# Mutational analysis of a minibinder against a Bacillaceae NUDIX protein

The target was a NUDIX domain-containing protein from Bacillaceae: MKNPFHHLARAVFINENKILLAQAKGDTNTFLPGGHVEFGESANETLKREIQEEMGIDCAPDHFLGLIEHKWEKKGILHCEINQLFEVKSSELSLDINPPSCEPHLSFFGVV

The starting design was an 86-residue minibinder: QNFLEFVLEFYDEDGDPHIVHATLKNGVSLKDQFRIILAALNLSKEDQIKVLEALIEALKDDEDDDDNEEALEALEALLEALKEEQ

Predicted structure:
């Protein structure tokens, strides 16, 4: 596919002090937990699947927070993506402590 | 309304152009909206700084300052924190 279009769901675990981010080992880039919406999934289903895969926890997607469209060009290739954003809650998660990672190349942490 | 819209354009550290259209719920504070936008874009720290600087510049161009003071304070605090993390 020459000009990929990405449909993603992103989990916002947030309180007054911190938001939960993901980072690949060795990268400076940070991003929200979540991932690509697969054929046949709702965004909510994507979030429950991805959060279980990434952190091994159950979550409850809650309020729709909005949508971010991001277009950028890199090495002559146009990238376009839509990010559906949901506030997500889990009794298994505290933003005061870094959650465990079930993905060996990812870490998760709260930032101010 | 129920949503606040942002359109943001910037060039990253490699000189590549970015266009961002964000539509976020009004019930979320402006600081949290900025944190969410930065988090969703999968950016390096340098590019996050460029995004914050662009947002600050855009808000300073709107000199009606009763809505912008809190936003500028939040953006400048985020920018300062980002520059000090390393």
């Amino acid at each position: 596919m020459k000009n990929p279009f990405h449909h993603l769901a992103r989990a916002v675990f947030i309180n007054e002090n911190k938001i939960l981010l993901a980072q690949a080992k060795g990268d400076t880039n940070t991003f929200l937990p979540g991932g690509h919406v697969e054929f046949g999934e709702s965004a909510n289903e994507t979030l429950k699947r991805e959060i279980q895969e990434e952190m091994g926890i159950d979550c409850a997607p809650d309020h729709f927070l909005g949508l971010i469209e991001h277009k950028w060009e890199k090495k002559g290739i146009l990238h376009c993506e839509i990010n559906q954003l949901f506030e997500v809650k889990s009794s298994e998660l505290s933003l005061d402590i870094n959650p465990p990672s079930c993905e060996p190349h990812l870490s998760f942490f709260g930032v101010v | 309304q129920n949503f606040l819209e942002f359109v943001l354009e910037f060039y990253d550290e490699d000189g590549d152009p970015h266009i961002v259209h964000a539509t976020l719920k009004n019930g979320v504070s402006l600081k949290d909206q900025f944190r969410i936008i930065l988090a969703a874009l999968n950016l390096s720290k340098e590019d996050q700084i460029k995004v914050l600087e662009a947002l600050i510049e855009a808000l300073k161009d709107d000199e009606d300052d009763d809505d912008n003071e809190e936003a500028l304070e939040a953006l400048e605090a985020l920018l300062e924190a980002l520059k000090e993390e390393q």

The site centred on the target strand spanning L65 to K74, which paired with binder strand 2 through backbone hydrogen bonds. Binder helix 1 lay across target V12, I14, I19 and I68, and the following loop met target N29, T30 and F31. Every structure and binding outcome described here was computed, not measured. Each variant was built from, and compared with, the best design so far, termed the template. Mutations always refer to the binder.

## The loop after helix 1 and the flanks of the site

N42D was predicted to be neutral, leaving the starting design as the template. The loop asparagine had hydrogen-bonded to target N29 through both side chain and backbone. Aspartate lost these bonds but stayed against target F31, and the backbone bond from binder L43 to target T30 also disappeared. This polar network therefore seemed individually dispensable.

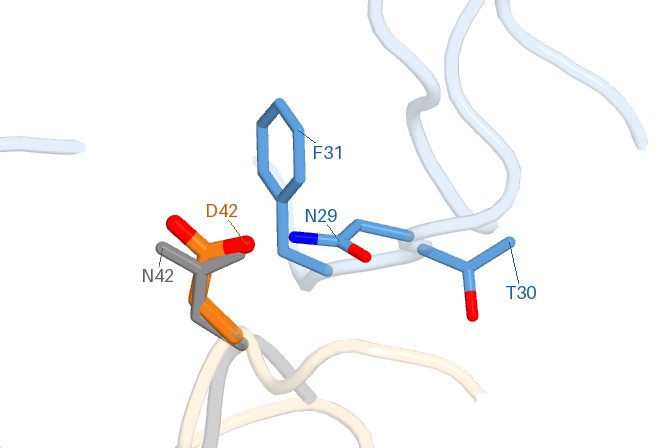
N42D beside target N29, T30 and F31, with the old side chain gray, the new one orange and target residues blue. Here and below, any dashes link polar atoms that lie close in one sampled model; the text goes by what most predictions agree on, which may be fewer bonds.

H18F with R35S scored far below the template. In strand 2, H18 had hydrogen-bonded to target H70 and rested against W72, whereas phenylalanine made only nonpolar contact with H70. In helix 1, R35 had bonded to the backbone of target N17 and V111, but the short serine merely grazed target I19. Either loss could have contributed.

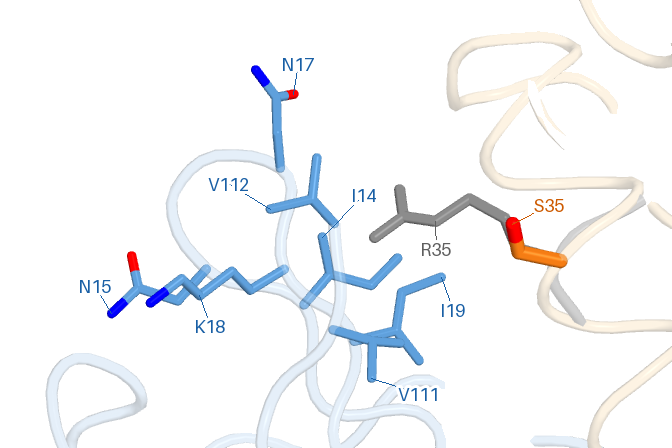
R35S with target I14, N15, N17, K18, I19, V111 and V112.

The pair F3W and L24S was expected neither to help nor to hurt. Tryptophan in strand 1 reached target F64, where phenylalanine had made no lasting contact. Serine in strand 2 exchanged the leucine's contact with target G66 for a hydrogen bond to the backbone of L65. The effects may have been small or may have cancelled.

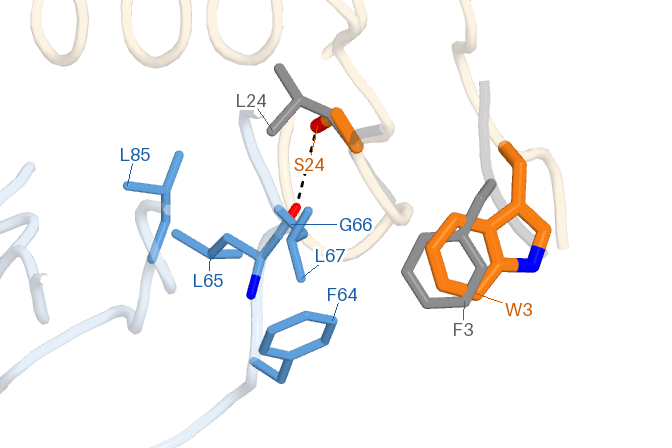
L24S and F3W with target F64, L65, G66, L67 and L85.

F3I scored level with the template. Neither side chain engaged the target consistently, although binder K25 gained a contact with target F64. Position 3 apparently tolerated a different hydrophobic residue.

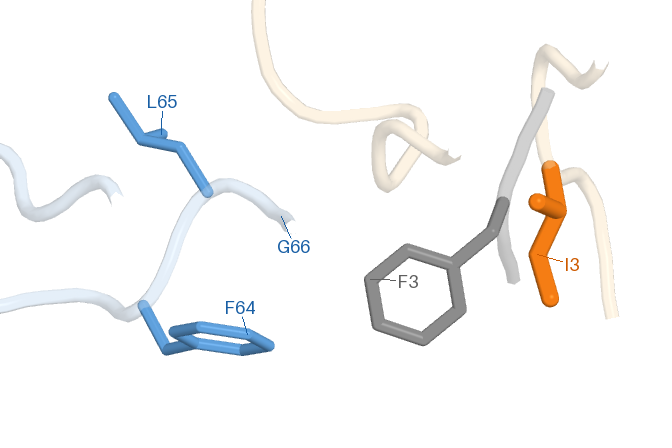
F3I near target F64, L65 and G66.

## The paired strand and helix 1

I19T together with T23V was predicted to be beneficial, and this variant became the template. Both strand 2 positions kept their backbone bonds, 19 with target K71 and 23 with target L67. Nearby, binder L24 shifted from target G66 to I68 and binder K25 reached F64, while the salt bridge from binder D16 to target K74 lapsed.

Threonine is more polar than isoleucine and may have suited the neighbouring target lysine, while valine favors strand geometry. The contacts did not clearly explain the gain, however, and neither mutation was tested alone.

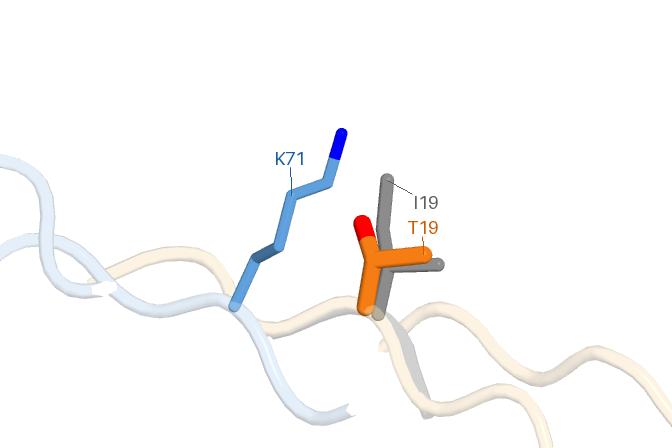
I19T alongside target K71.

D32M scored above the new template and replaced it. The aspartate in helix 1 had touched only target I14, whereas methionine reached I14, K18 and I19. Binder V28 also met target I14, and binder R35 traded its hydrogen bond to target V111 for close packing. A flexible, nonpolar side chain probably suited this isoleucine-lined patch better than a carboxylate, which is costly to remove from water.

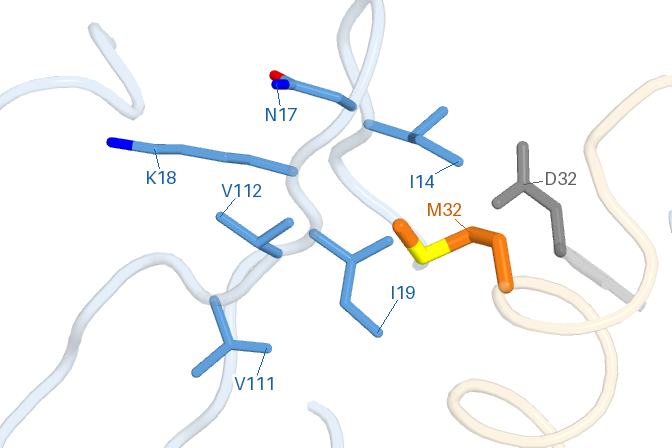
D32M among target I14, N17, K18, I19, V111 and V112.

Combining H21N with L43E was expected to hurt, and the template was retained. Asparagine preserved the strand's backbone bond with target E69. In the loop, glutamate lost the leucine's backbone bond with target T30 and only brushed N29, T30 and H70, while binder A40 left target L85. Because the T30 bond had vanished without penalty in N42D, replacing a hydrophobic side chain with a charge seemed a likelier cause, although H21N could not be excluded.

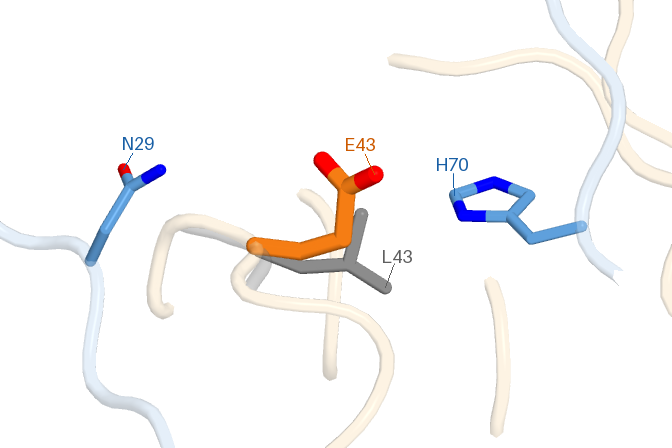
L43E near target N29 and H70.

## The margins of the interface

D16E was predicted to be neutral. In the template, D16 at the start of strand 2 lay against target E73 and K74 and again formed its salt bridge with K74. The longer glutamate only skimmed E73, and binder P17 lost its backbone bond and packing with that residue. Binder H18 gained packing with target H70, which may have compensated.

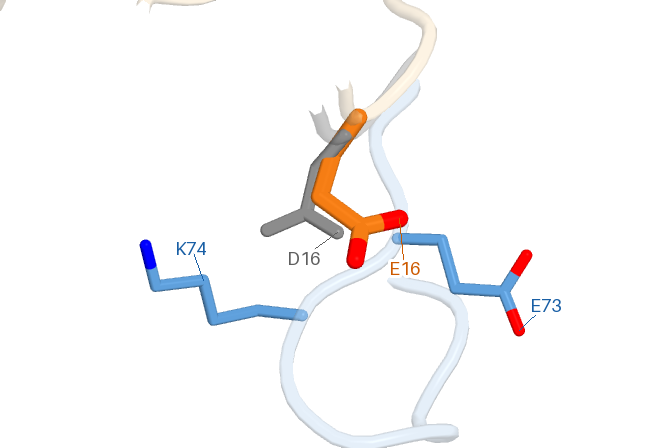
D16E beside target E73 and K74.

No change in binding was expected from K45V. The lysine in helix 2 had scarcely reached target T28, and valine settled against it. This small peripheral contact apparently added too little to matter.

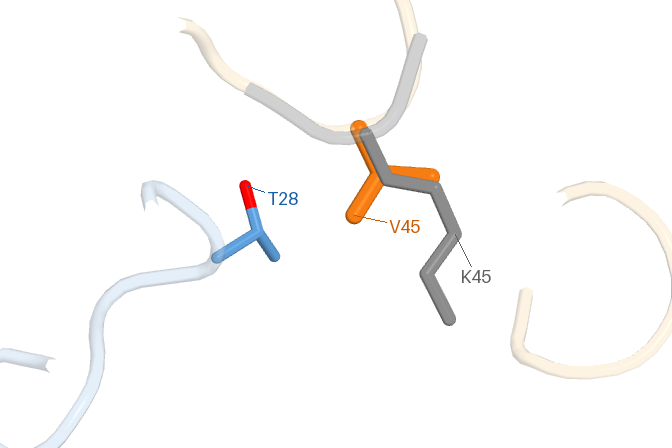
K45V next to target T28.

D16F with M32L scored on a par with the template. Phenylalanine stayed against target E73 but could not form the K74 salt bridge, and binder P17 again disengaged. Leucine kept the methionine's contact with target I19, exchanging I14 and K18 for N17, to which binder S29 also hydrogen-bonded. The result was consistent with position 32 favoring nonpolar character more than methionine specifically.

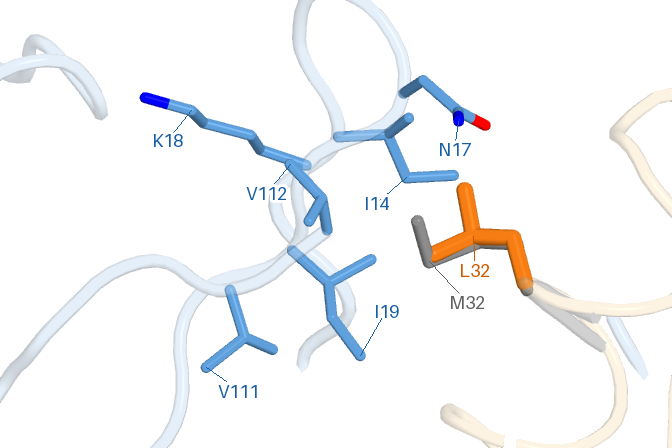
M32L among target I14, N17, K18, I19, V111 and V112.

For K45Q, the prediction was neutral. Glutamine, like lysine, made only glancing contact with target T28. With charged, polar and nonpolar residues performing alike, position 45 appeared to contribute little.

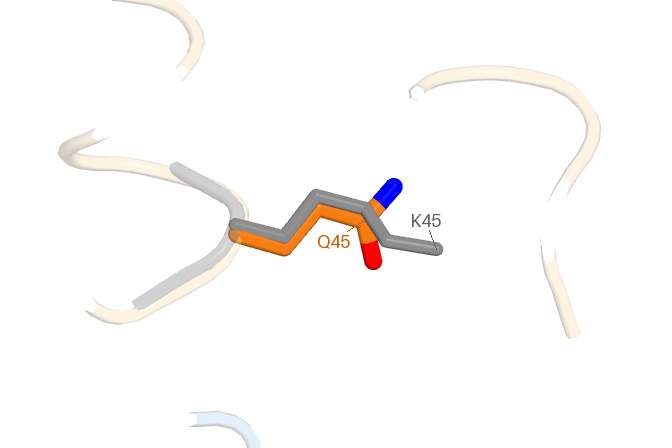
K45Q, with no target residue close enough to be drawn.

D16V was expected to make no difference. Valine lost the salt bridge with target K74 and hardly reached E73. As with D16E, binder P17 released target E73 while binder H18 gained packing with target H70. Three replacements had now removed the salt bridge without a predicted cost, suggesting that this tip of the strand was not essential.

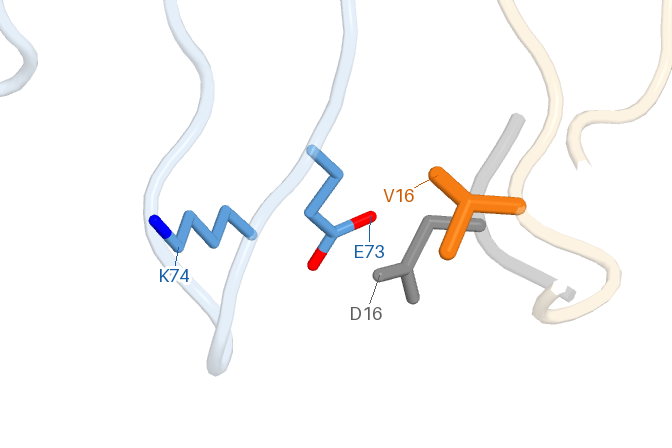
D16V beside target E73 and K74.

K25Y scored about the same as the template. At the opposite end of strand 2, tyrosine kept the lysine's backbone bond and packing with target L65 and added contact with F64. Binder L24 moved from target L65 to I68, and binder V28 and M32 both left target I14. These losses may have offset the new aromatic contact.

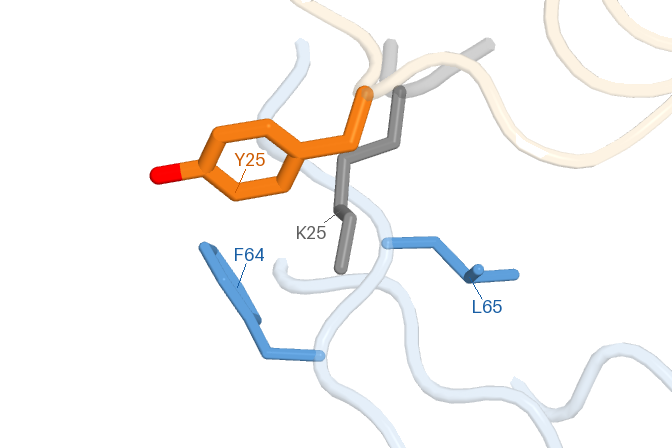
K25Y against target F64 and L65.

## Contacts along the strand, helix and loop

H18F paired with R35L was predicted to be deleterious. Phenylalanine stayed against target W72 but could not supply the histidine's hydrogen bond to H70. Binder P17 and V20 also lost their strand contacts, and binder D16 came close to the like-charged target E73. Leucine touched target I19 but gave up the arginine's packing with target V111 and V112 and its bond to the V112 backbone.

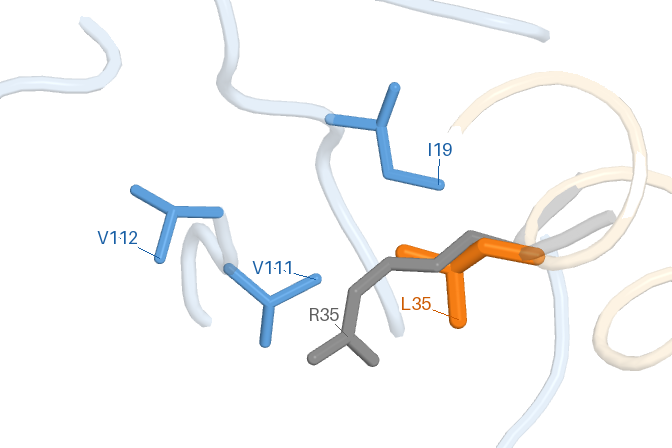
R35L with target I19, V111 and V112.

R35S on its own was predicted to be neutral. Serine lost the arginine's contacts with target V111 and V112 and only grazed target I19, while binder V28 and M32 left target I14. Since this template could spare the arginine, H18F became the likelier cause of both declines that involved it. That remained an inference, because H18F was never isolated and the earlier pair had been built on the starting design.

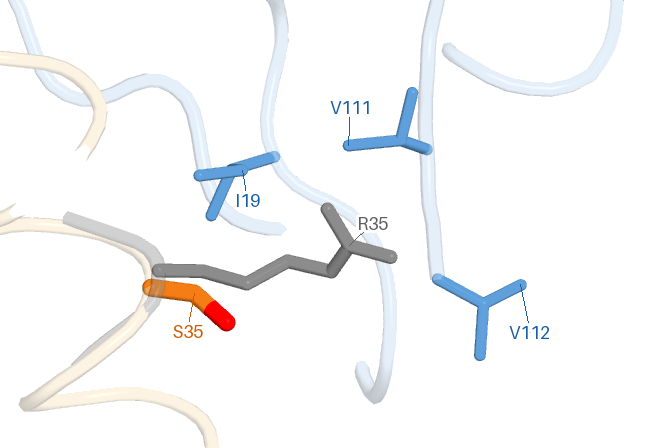
R35S with target I19, V111 and V112.

P17D with L24F was expected to hurt severely. Aspartate kept the backbone bond with target E73 but lost the proline's packing there, and phenylalanine touched target L65 as leucine had. Elsewhere, binder K25 lost packing with target L65, and binder A39 lost its backbone bond with target L32. A carboxylate beside E73 may have been repelled, or the bulky ring may have displaced helix 1, but the two effects could not be separated.

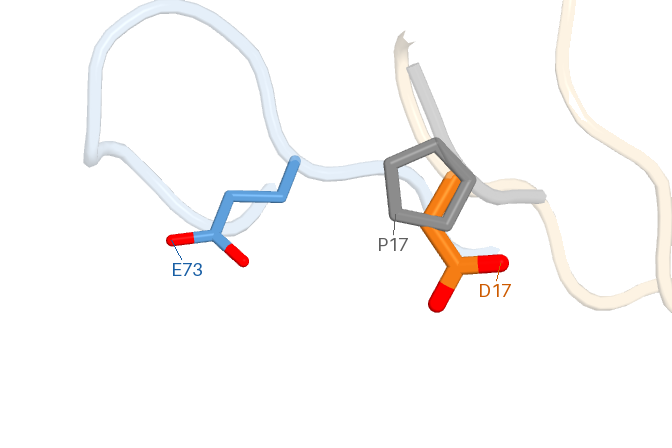
P17D beside target E73.

F3E combined with L43E scored far below the template. Position 3 still had no persistent contact with the target. Glutamate at 43 again lost the backbone bond with target T30, and binder I36 and A40 withdrew from target I19 and L85, respectively. The drop exceeded that of the other L43E variant, so a charge at position 3, where tryptophan and isoleucine had been tolerated, may also have disturbed the binder's own fold.

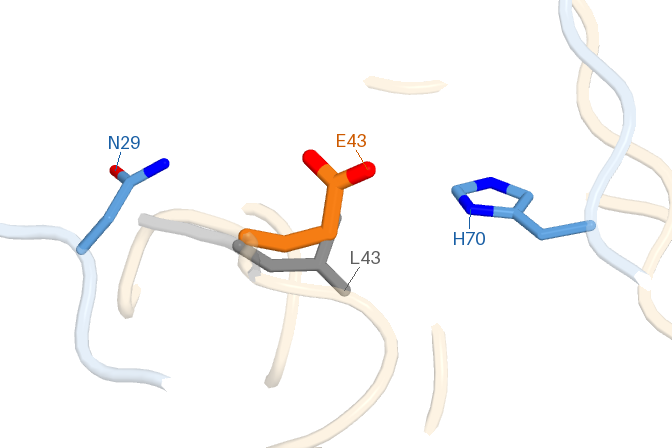
L43E near target N29 and H70.

## What the target asks of a binder

The best design carried I19T, T23V and D32M. It scored far above the starting design, and its interface was predicted with confidence.

Its sequence was: QNFLEFVLEFYDEDGDPHTVHAVLKNGVSLKMQFRIILAALNLSKEDQIKVLEALIEALKDDEDDDDNEEALEALEALLEALKEEQ

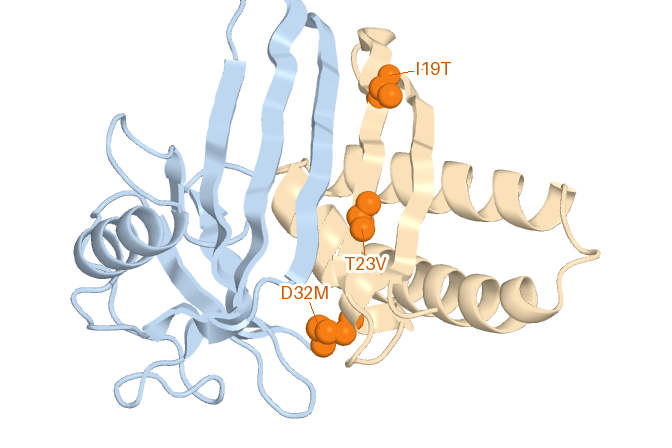
The final complex, with the target pale blue, the binder pale orange and side chains that differ from the start shown as orange spheres.

The predictions favored a binder that paired backbone to backbone with target L65, L67, E69 and K71, through binder positions 25, 23, 21 and 19. Threonine at 19 and valine at 23 were favored as a pair. Histidine at 18, able to hydrogen-bond to target H70 while resting against W72, appeared worth keeping.

In helix 1, the clearest single preference was for a nonpolar side chain over aspartate at position 32, facing target I14, K18 and I19. Binder I36, I37, A39, A40 and L41 completed a largely hydrophobic face, although they were not varied. Positions 16, 25, 35, 42 and 45 tolerated the replacements that were tested singly, and extra peripheral contacts brought no predicted gain.

The predictions argued against H18F and L43E, and against P17D combined with L24F. They also cautioned against a charge at position 3. Each of these warnings came from paired mutations, so retaining H18, P17, L24, L43 and a hydrophobic residue at 3 was the cautious reading.